# Mutating a minibinder against a Polaribacter replication protein

The target is a replication protein from Polaribacter, or possibly one domain of it.

Target sequence: MSYTNVPNYIFDAYLKILKPSEMCILLVIIRQTYGWYNKRTKSYKKQDWISQRFFEEKTNLSIRTISSGIEGLIEKGIITLTNEQGHLLVSAQQRRMTSKIFYALRRREINGKVNQQYTSKKNTRFLTDNQRYQEIMRQQNLHNNNENH

Starting binder: HHSPEYEFDPDFMANILKMMMPAYMENMKALKAAAAIDPDSPDVQETARILKPLMNLMMEYAPEVKEAKKQQ

A model of the two together, with the target as the first chain:
């Protein structure tokens, strides 16, 4: 089986520059979605309800770290979160007020072009992978500190 | 988590884990480089604290993938 069924932009642009917390969250989401195949409909599971407790049990991370990982994936445009009615959840307050949150990998759309622009935002065209990671980590940690109140 | 109509896809998960291992190793290398510059940085220390749980999660899914393939 090829992994080309997952949106290719994740593998081409983001997997190497994810923070460790974001990698943990992404792994759990992929396992719950694209890790399952339905032979009847010939399709992978596109989304799944994942509780906070399930993330805690699978990752063994604190609530704060899990929230930071989710926020980072949302900011990078890698995942989408919806309520039972399919409405998009974009803020921490919306997530806190939602009892069942469905997680999905974002499909390649116009937003994918924004994600590519995000990776070039830091003038990282000629940076090594290590330098790129350090720069992304510094910027992402500045954003995450806003969640530590 | 899964309904009866879905089947676990061990080949897909194995490929995901193969891709994640190099990314984990690059995170470790970048962490070491950043720690050499500023080991007391809150970001460096937070990243170091998370890398062990990340490896544990990857190892959890690796045995699950092997076990599922044995049943095919």
């Amino acid at each position: 089986m090829s992994y080309t069924n997952v949106p290719n932009y994740i593998f081409d642009a983001y997997l190497k520059i994810l923070k460790p917390s974001e990698m943990c969250i992404l792994l759990v989401i992929i396992r719950q979605t694209y890790g399952w195949y339905n032979k009847r409909t010939k399709s992978y599971k596109k989304q799944d309800w994942i509780s906070q407790r399930f993330f805690e049990e699978k990752t063994n991370l604190s609530i704060r770290t899990i929230s930071s990982g989710i926020e980072g994936l949302i900011e990078k445009g890698i995942i989408t979160l919806t309520n039972e009615q399919g409405h998009l959840l974009v803020s921490a307050q919306q997530r806190r007020m939602t009892s069942k949150i469905f997680y999905a990998l974002r499909r390649r759309e116009i937003n994918g072009k924004v994600n590519q622009q995000y990776t070039s935002k830091k003038n990282t065209r000629f940076l090594t992978d290590n330098q790129r990671y350090q720069e992304i980590m510094r910027q992402q940690n500045l954003h995450n500190n806003n969640e530590n109140h | 988590h899964h309904s009866p109509e879905y089947e676990f896809d061990p080949d897909f998960m194995a490929n995901i884990l193969k891709m994640m291992m190099p990314a984990y190793m690059e995170n470790m290398k970048a962490l070491k480089a950043a720690a050499a510059i500023d080991p007391d940085s809150p970001d460096v220390q937070e990243t170091a604290r998370i890398l062990k749980p990340l490896m544990n999660l990857m190892m959890e899914y690796a045995p699950e993938v092997k076990e599922a393939k044995k049943q095919q």

All structures and outcomes here are computed predictions, and none has been measured in an experiment.

1. What does E46D do to binding? Neutral, the prediction says. Glu46, on the binder's second helix, only grazes the target's Thr65. The shorter aspartate keeps the charge and makes no steady contact, so little seems to be at stake.

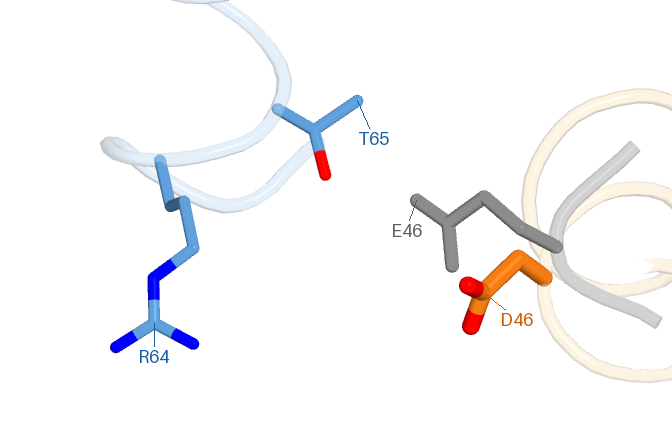
E46D near the target's Arg64 and Thr65, with the old side chain gray, the new one orange and target residues blue. Throughout, dashed lines are the polar contacts of just the one model drawn; the text follows the consensus of the predictions, so the two can differ.

2. Does the A34F mutant bind more tightly than the incumbent, still the starting design? No, predicted binding is essentially unchanged. Neither alanine nor phenylalanine at this first-helix position makes steady contact with the target, leaving the added ring without a partner there.

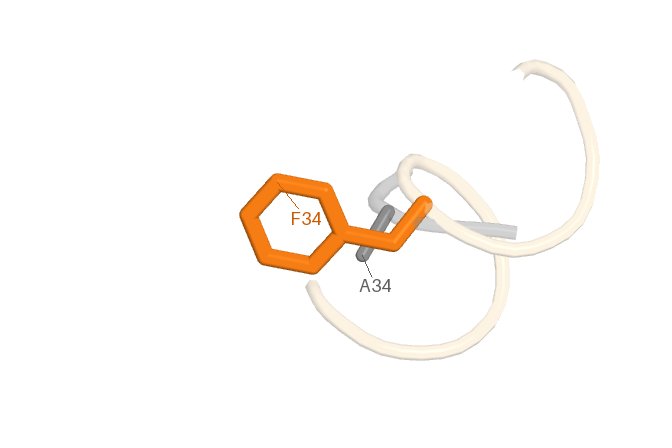
A34F, with no target residue close enough to draw.

3. Good or bad for binding: E7Q? Neither, as modelled. Glutamine gives up the salt bridge from the binder's Glu7 to the target's Lys39, but still rests against that lysine and keeps the strand's backbone hydrogen bond to target Tyr37. The charge looks dispensable.

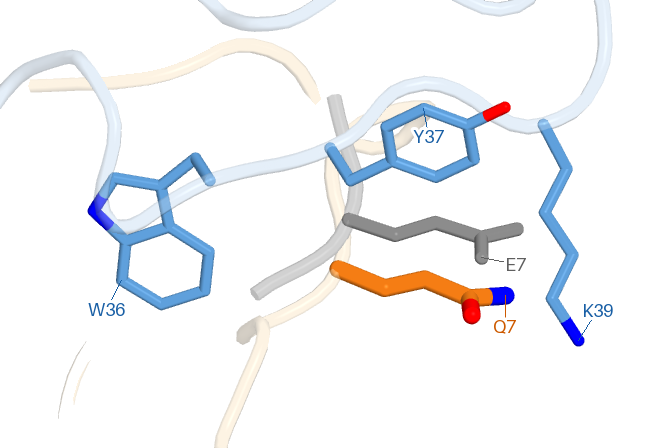
E7Q with the target's Trp36, Tyr37 and Lys39.

4. Would N15S make the binder better? Probably not; the prediction looks unchanged. Asn15, on the binder's first helix, has no steady target contact, and the smaller serine merely brushes the target's Tyr3.

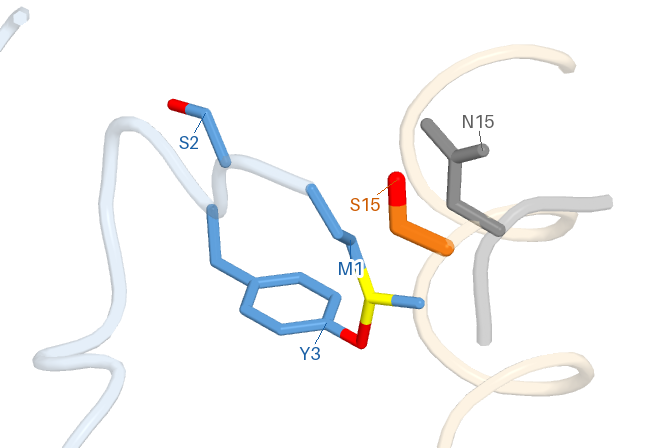
N15S with the target's Met1, Ser2 and Tyr3.

5. What is the effect of I16E on binding? It is computed to be neutral. The binder's first-helix Ile16 sits against the target's Phe11 and Ile30. Glutamate keeps only Ile30, the pose shifts, and binder Glu5 leaves target Asn38. A charge on a hydrophobic patch would usually be costly, and the contacts don't explain the tolerance.

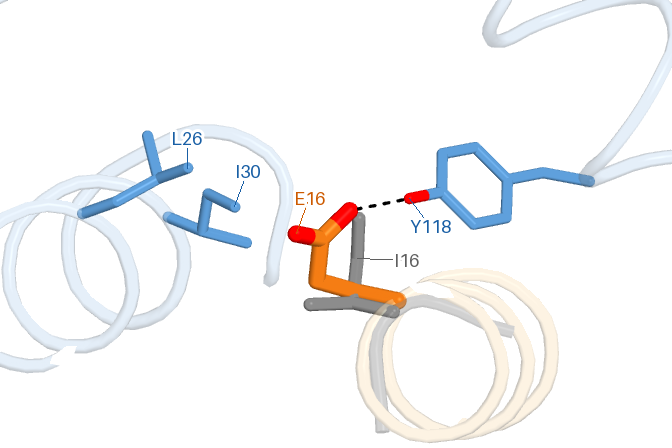
I16E with the target's Leu26, Ile30 and Tyr118.

6. Does M13Y+N27V+A33Q bind more tightly than the incumbent? No; predicted binding is far weaker. In the binder's first helix, Met13 lies against the target's Arg31 and Gly35, Asn27 skims target Leu18, Pro20 and Met23, and Ala33 has no steady partner. The mutant cannot be placed reliably on the target. Tyrosine might crowd the space that flexible methionine fills, but no single mutation can be blamed.

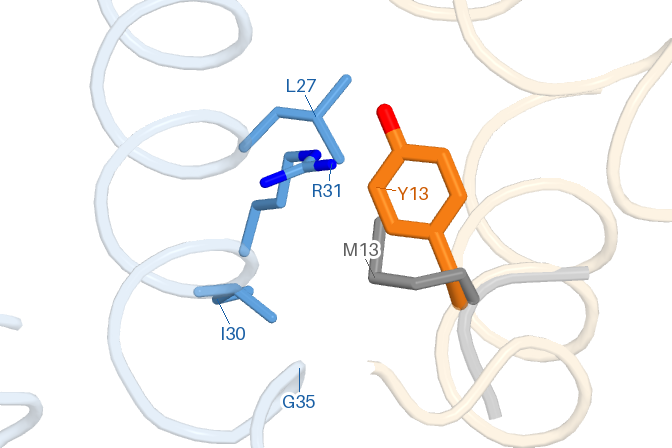
M13Y with the target's Leu27, Ile30, Arg31 and Gly35.

7. Is D43T good or bad for binding? Neither, by prediction. This position on the binder's second helix has no lasting target contact before or after, so removing its charge apparently matters little.

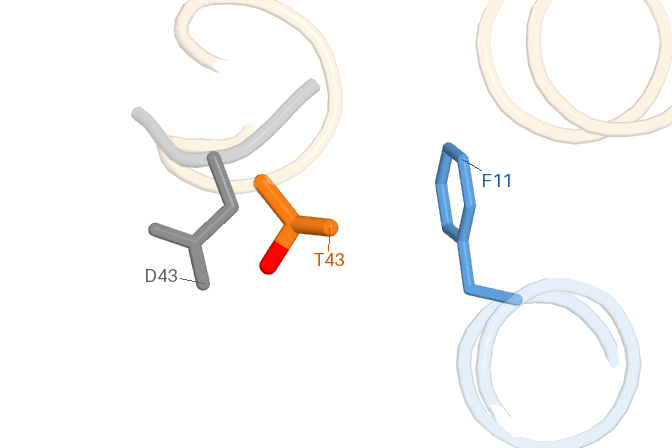
D43T with the target's Phe11.

8. Would M58E improve the binder? Probably not; it is predicted to be far worse. Met58, on the binder's second helix, only just reaches the target's Leu27, yet the mutant has no dependable pose. So light a contact doesn't explain the loss. Perhaps the charge disturbs the binder's own hydrophobic packing.

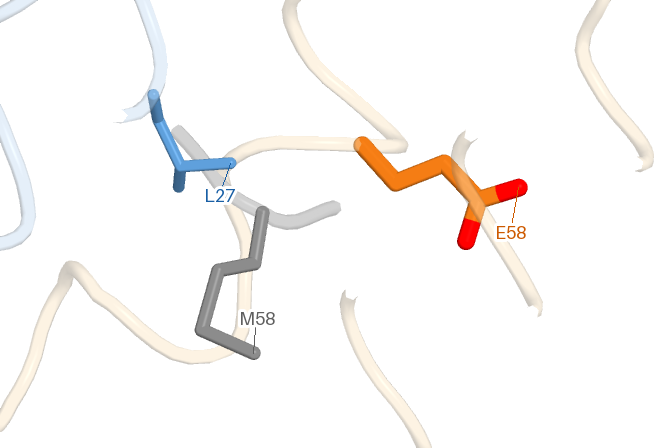
M58E, overlaid on the incumbent's pose, with the target's Leu27.

9. What's the effect of Y6E on binding? Positive, in the prediction. On the binder's strand, Tyr6 lies against the target's Trp36, Tyr37, Asn38 and Lys45. Glutamate lets go of Tyr37, keeps the rest and adds a salt bridge to Lys45. Next door, binder Glu5 trades target Asn38 for contact with Arg40 and a backbone hydrogen bond to Lys39. An acid plausibly suits this basic stretch, and the mutant becomes the incumbent.

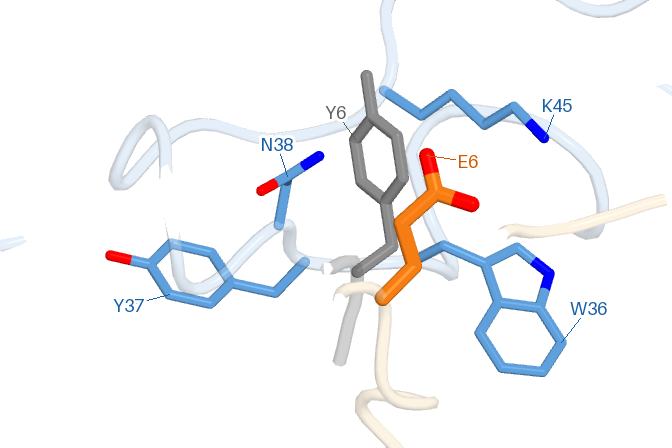
Y6E with the target's Trp36, Tyr37, Asn38 and Lys45.

10. Does M21R+Y24S+Y61I bind more tightly than the incumbent? No; binding is predicted to be weaker. In the binder's first helix, position 21 still lacks a steady partner and position 24 still grazes target Met23. In the second, Ile61 touches the target's Leu27 and Arg31, as tyrosine did. However, binder Glu6, Phe8 and Leu57 lose target Trp36, Arg31 and Val28, respectively. Removing aromatic bulk may loosen the fit, though the mutations can't be separated.

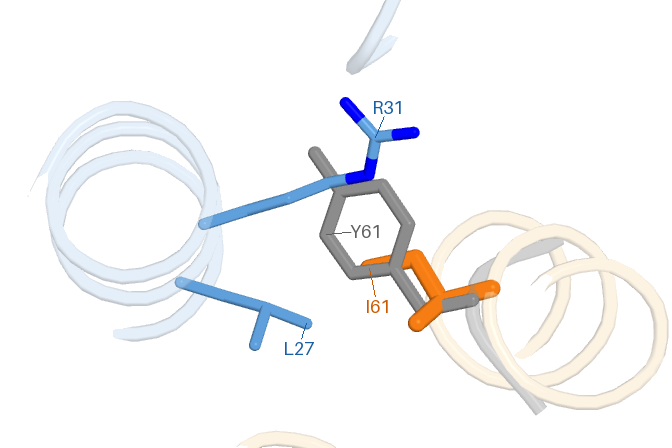
Y61I with the target's Leu27 and Arg31.

11. Good or bad for binding: K18E? Neither is predicted. The mutation reverses a charge on the binder's first helix, but neither side chain engages the target steadily.

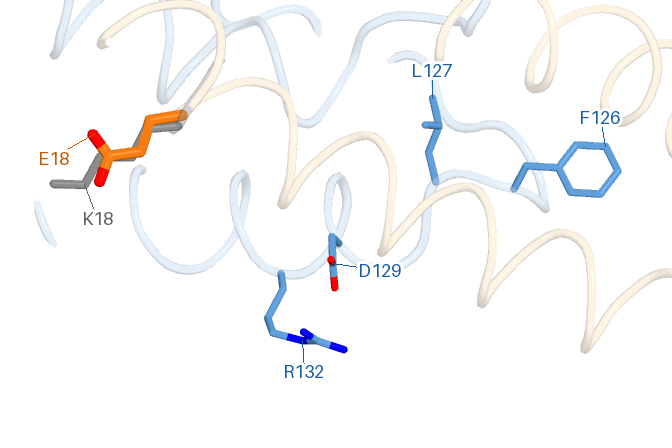
K18E with the target's Phe126, Leu127, Asp129 and Arg132.

12. Would L57V make the binder better? Probably not; the modelled result is far worse. From the binder's second helix, Leu57 reaches the target's Cys24, Leu27, Val28 and Lys58, and valine retains only Leu27. It is likely too short for this site, and its branching near the backbone also suits helices less well.

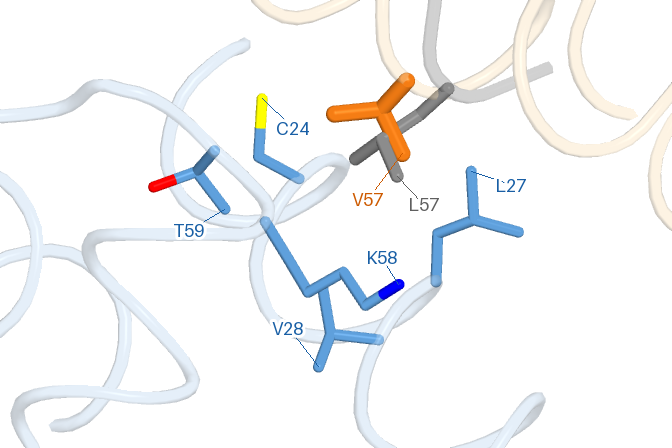
L57V with the target's Cys24, Leu27, Val28, Lys58 and Thr59.

13. What is the effect of N27R on binding? Strongly positive, as computed. In the incumbent, the binder's Asn27 rests on target Pro20. Arginine instead lies along the target's Met23 and hydrogen-bonds to the backbone of Leu15 and Leu18. A target helix ends here, and such ends expose carbonyl oxygens that a long, positively charged donor can cap, which may explain the gain. N27R joins Y6E in the incumbent.

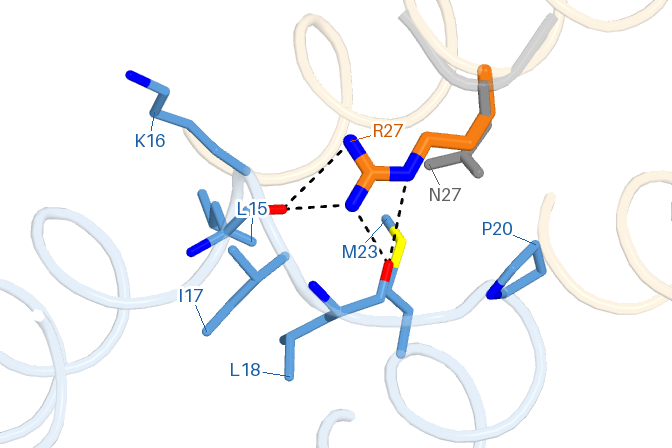
N27R with the target's Leu15, Lys16, Ile17, Leu18, Pro20 and Met23.

14. Does M20F+P53N+P63A bind more tightly than the incumbent? Yes, it is predicted to. The binder's first-helix Met20 touches the target's Phe11, Met23 and Leu27; phenylalanine gives up Phe11 but adds Leu15, Leu26 and Ile30. On the second helix, Asn53 keeps proline's contact with target Leu61 and adds a hydrogen bond to the backbone of Asn60, while position 63 stays clear of the target. Binder Ile50 loses target Thr65, and binder Leu57 loses Cys24 and Val28. Fuller hydrophobic packing, the new bond and the removal of helix-straining prolines could each contribute. The whole set is carried forward.

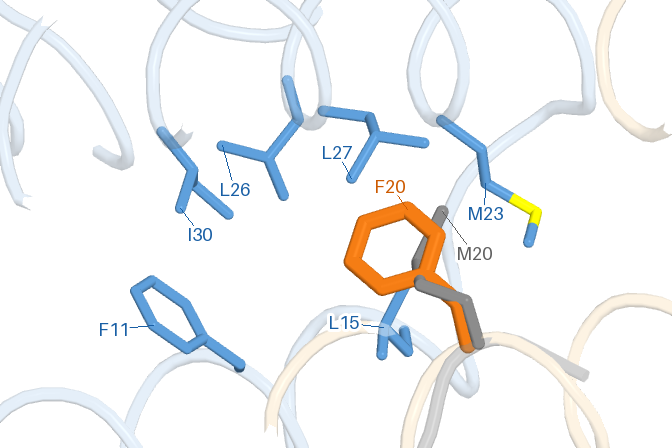
M20F with the target's Phe11, Leu15, Met23, Leu26, Leu27 and Ile30.

15. Good or bad for binding: H1F+K18S+L54F? Neither, according to the prediction. The binder's first residue keeps its backbone hydrogen bond to target Lys45, and Ser18 stays unengaged. Phe54, on the second helix, adds target Leu27 to leucine's contacts with Met23 and Cys24. Binder Leu57 and Met58 gain contact with target Val28 and Leu27, respectively, while binder Asn53 stops packing against Asn60. The extra contact brings no evident net benefit.

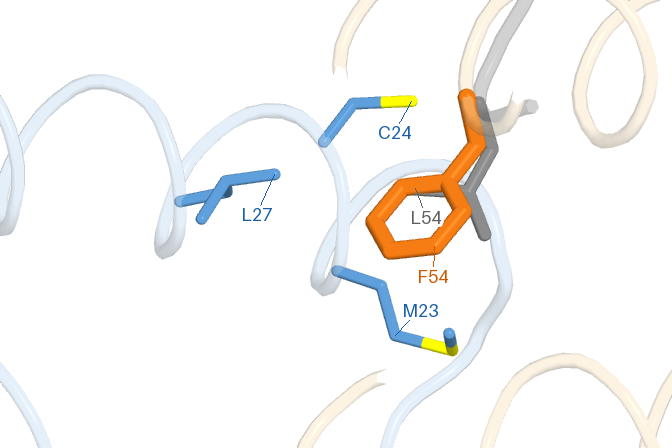
L54F with the target's Met23, Cys24 and Leu27.

16. Would L57Q improve the binder? Probably not; predicted binding looks the same. The binder's Leu57 now touches the target's Leu27 and Lys58. Glutamine keeps Leu27, drops Lys58 and reaches Cys24, hydrogen-bonding to its backbone. Elsewhere, binder Phe12 gains target Thr4 and binder Glu6 loses Trp36. Set beside valine, this suggests reach matters more than hydrophobicity, although the incumbent has changed in between.

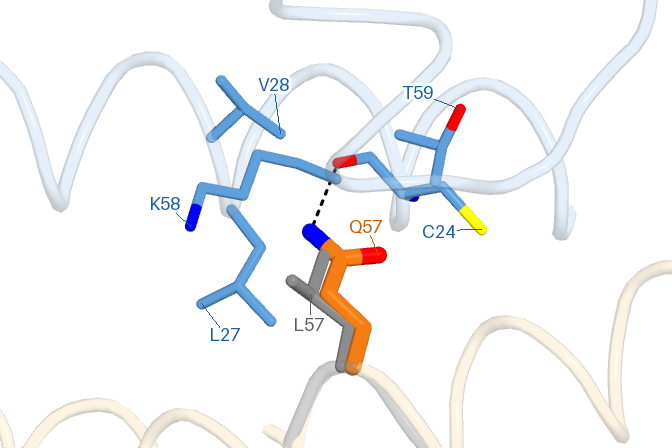
L57Q with the target's Cys24, Leu27, Val28, Lys58 and Thr59.

17. What does H2I+E5Y+I16F do to binding? Neutral, as modelled. In the binder's opening loop, Ile2 rests on target Trp36 as histidine did. Tyr5 loses the salt bridge to target Arg40 but still touches it and keeps the backbone bond to Lys39. Binder Phe16 adds target Leu27 to Phe11 and Ile30, while binder Asn15, Leu17 and Phe20 lose target Asn8, Leu27 and Leu26, respectively. Gains and losses may cancel.

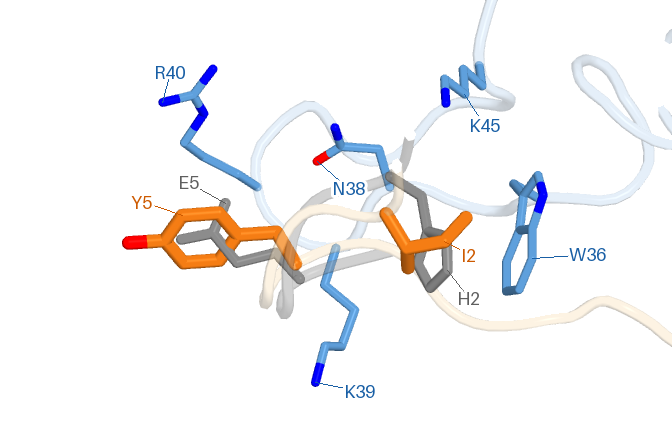
E5Y and H2I with the target's Trp36, Asn38, Lys39, Arg40 and Lys45.

The best design overall is Y6E+M20F+N27R+P53N+P63A, predicted to bind far better than the start, with a confidently modelled interface.

Final binder: HHSPEEEFDPDFMANILKMFMPAYMERMKALKAAAAIDPDSPDVQETARILKNLMNLMMEYAAEVKEAKKQQ

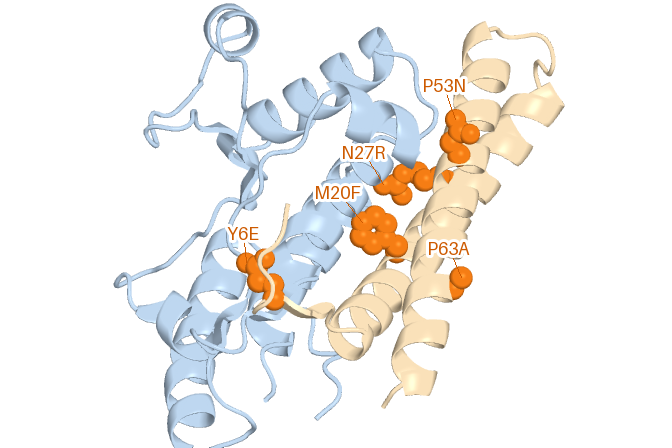
The final complex, with the target pale blue, the binder pale orange and the side chains that differ from the start as orange spheres.

So what does this target want? Along its Gly35 to Lys45 stretch, the predictions favor backbone pairing from binder positions 5, 7 and 9, with glutamate at 6 facing target Lys45. The salt bridge from position 7 appears optional. At binder position 27 they strongly favor arginine, which reaches the backbone of target Leu15 and Leu18.

Over the target's hydrophobic face, the best model places binder Phe12, Ile16, Phe20, Ile50, Leu54, Leu57 and Tyr61, with Glu60 and Glu64 pairing with target Lys58 and Arg31. Phe20, Asn53 and Ala63 are favored as a set. Position 57 seems to need a side chain with the reach of leucine or glutamine.

The predictions argue against valine at binder position 57, glutamate at 58, and the combinations M13Y+N27V+A33Q and M21R+Y24S+Y61I. The mutations tried at peripheral positions 15, 18, 34, 43 and 46 offer little, though Met58 warns that a residue with little target contact is not always free to change.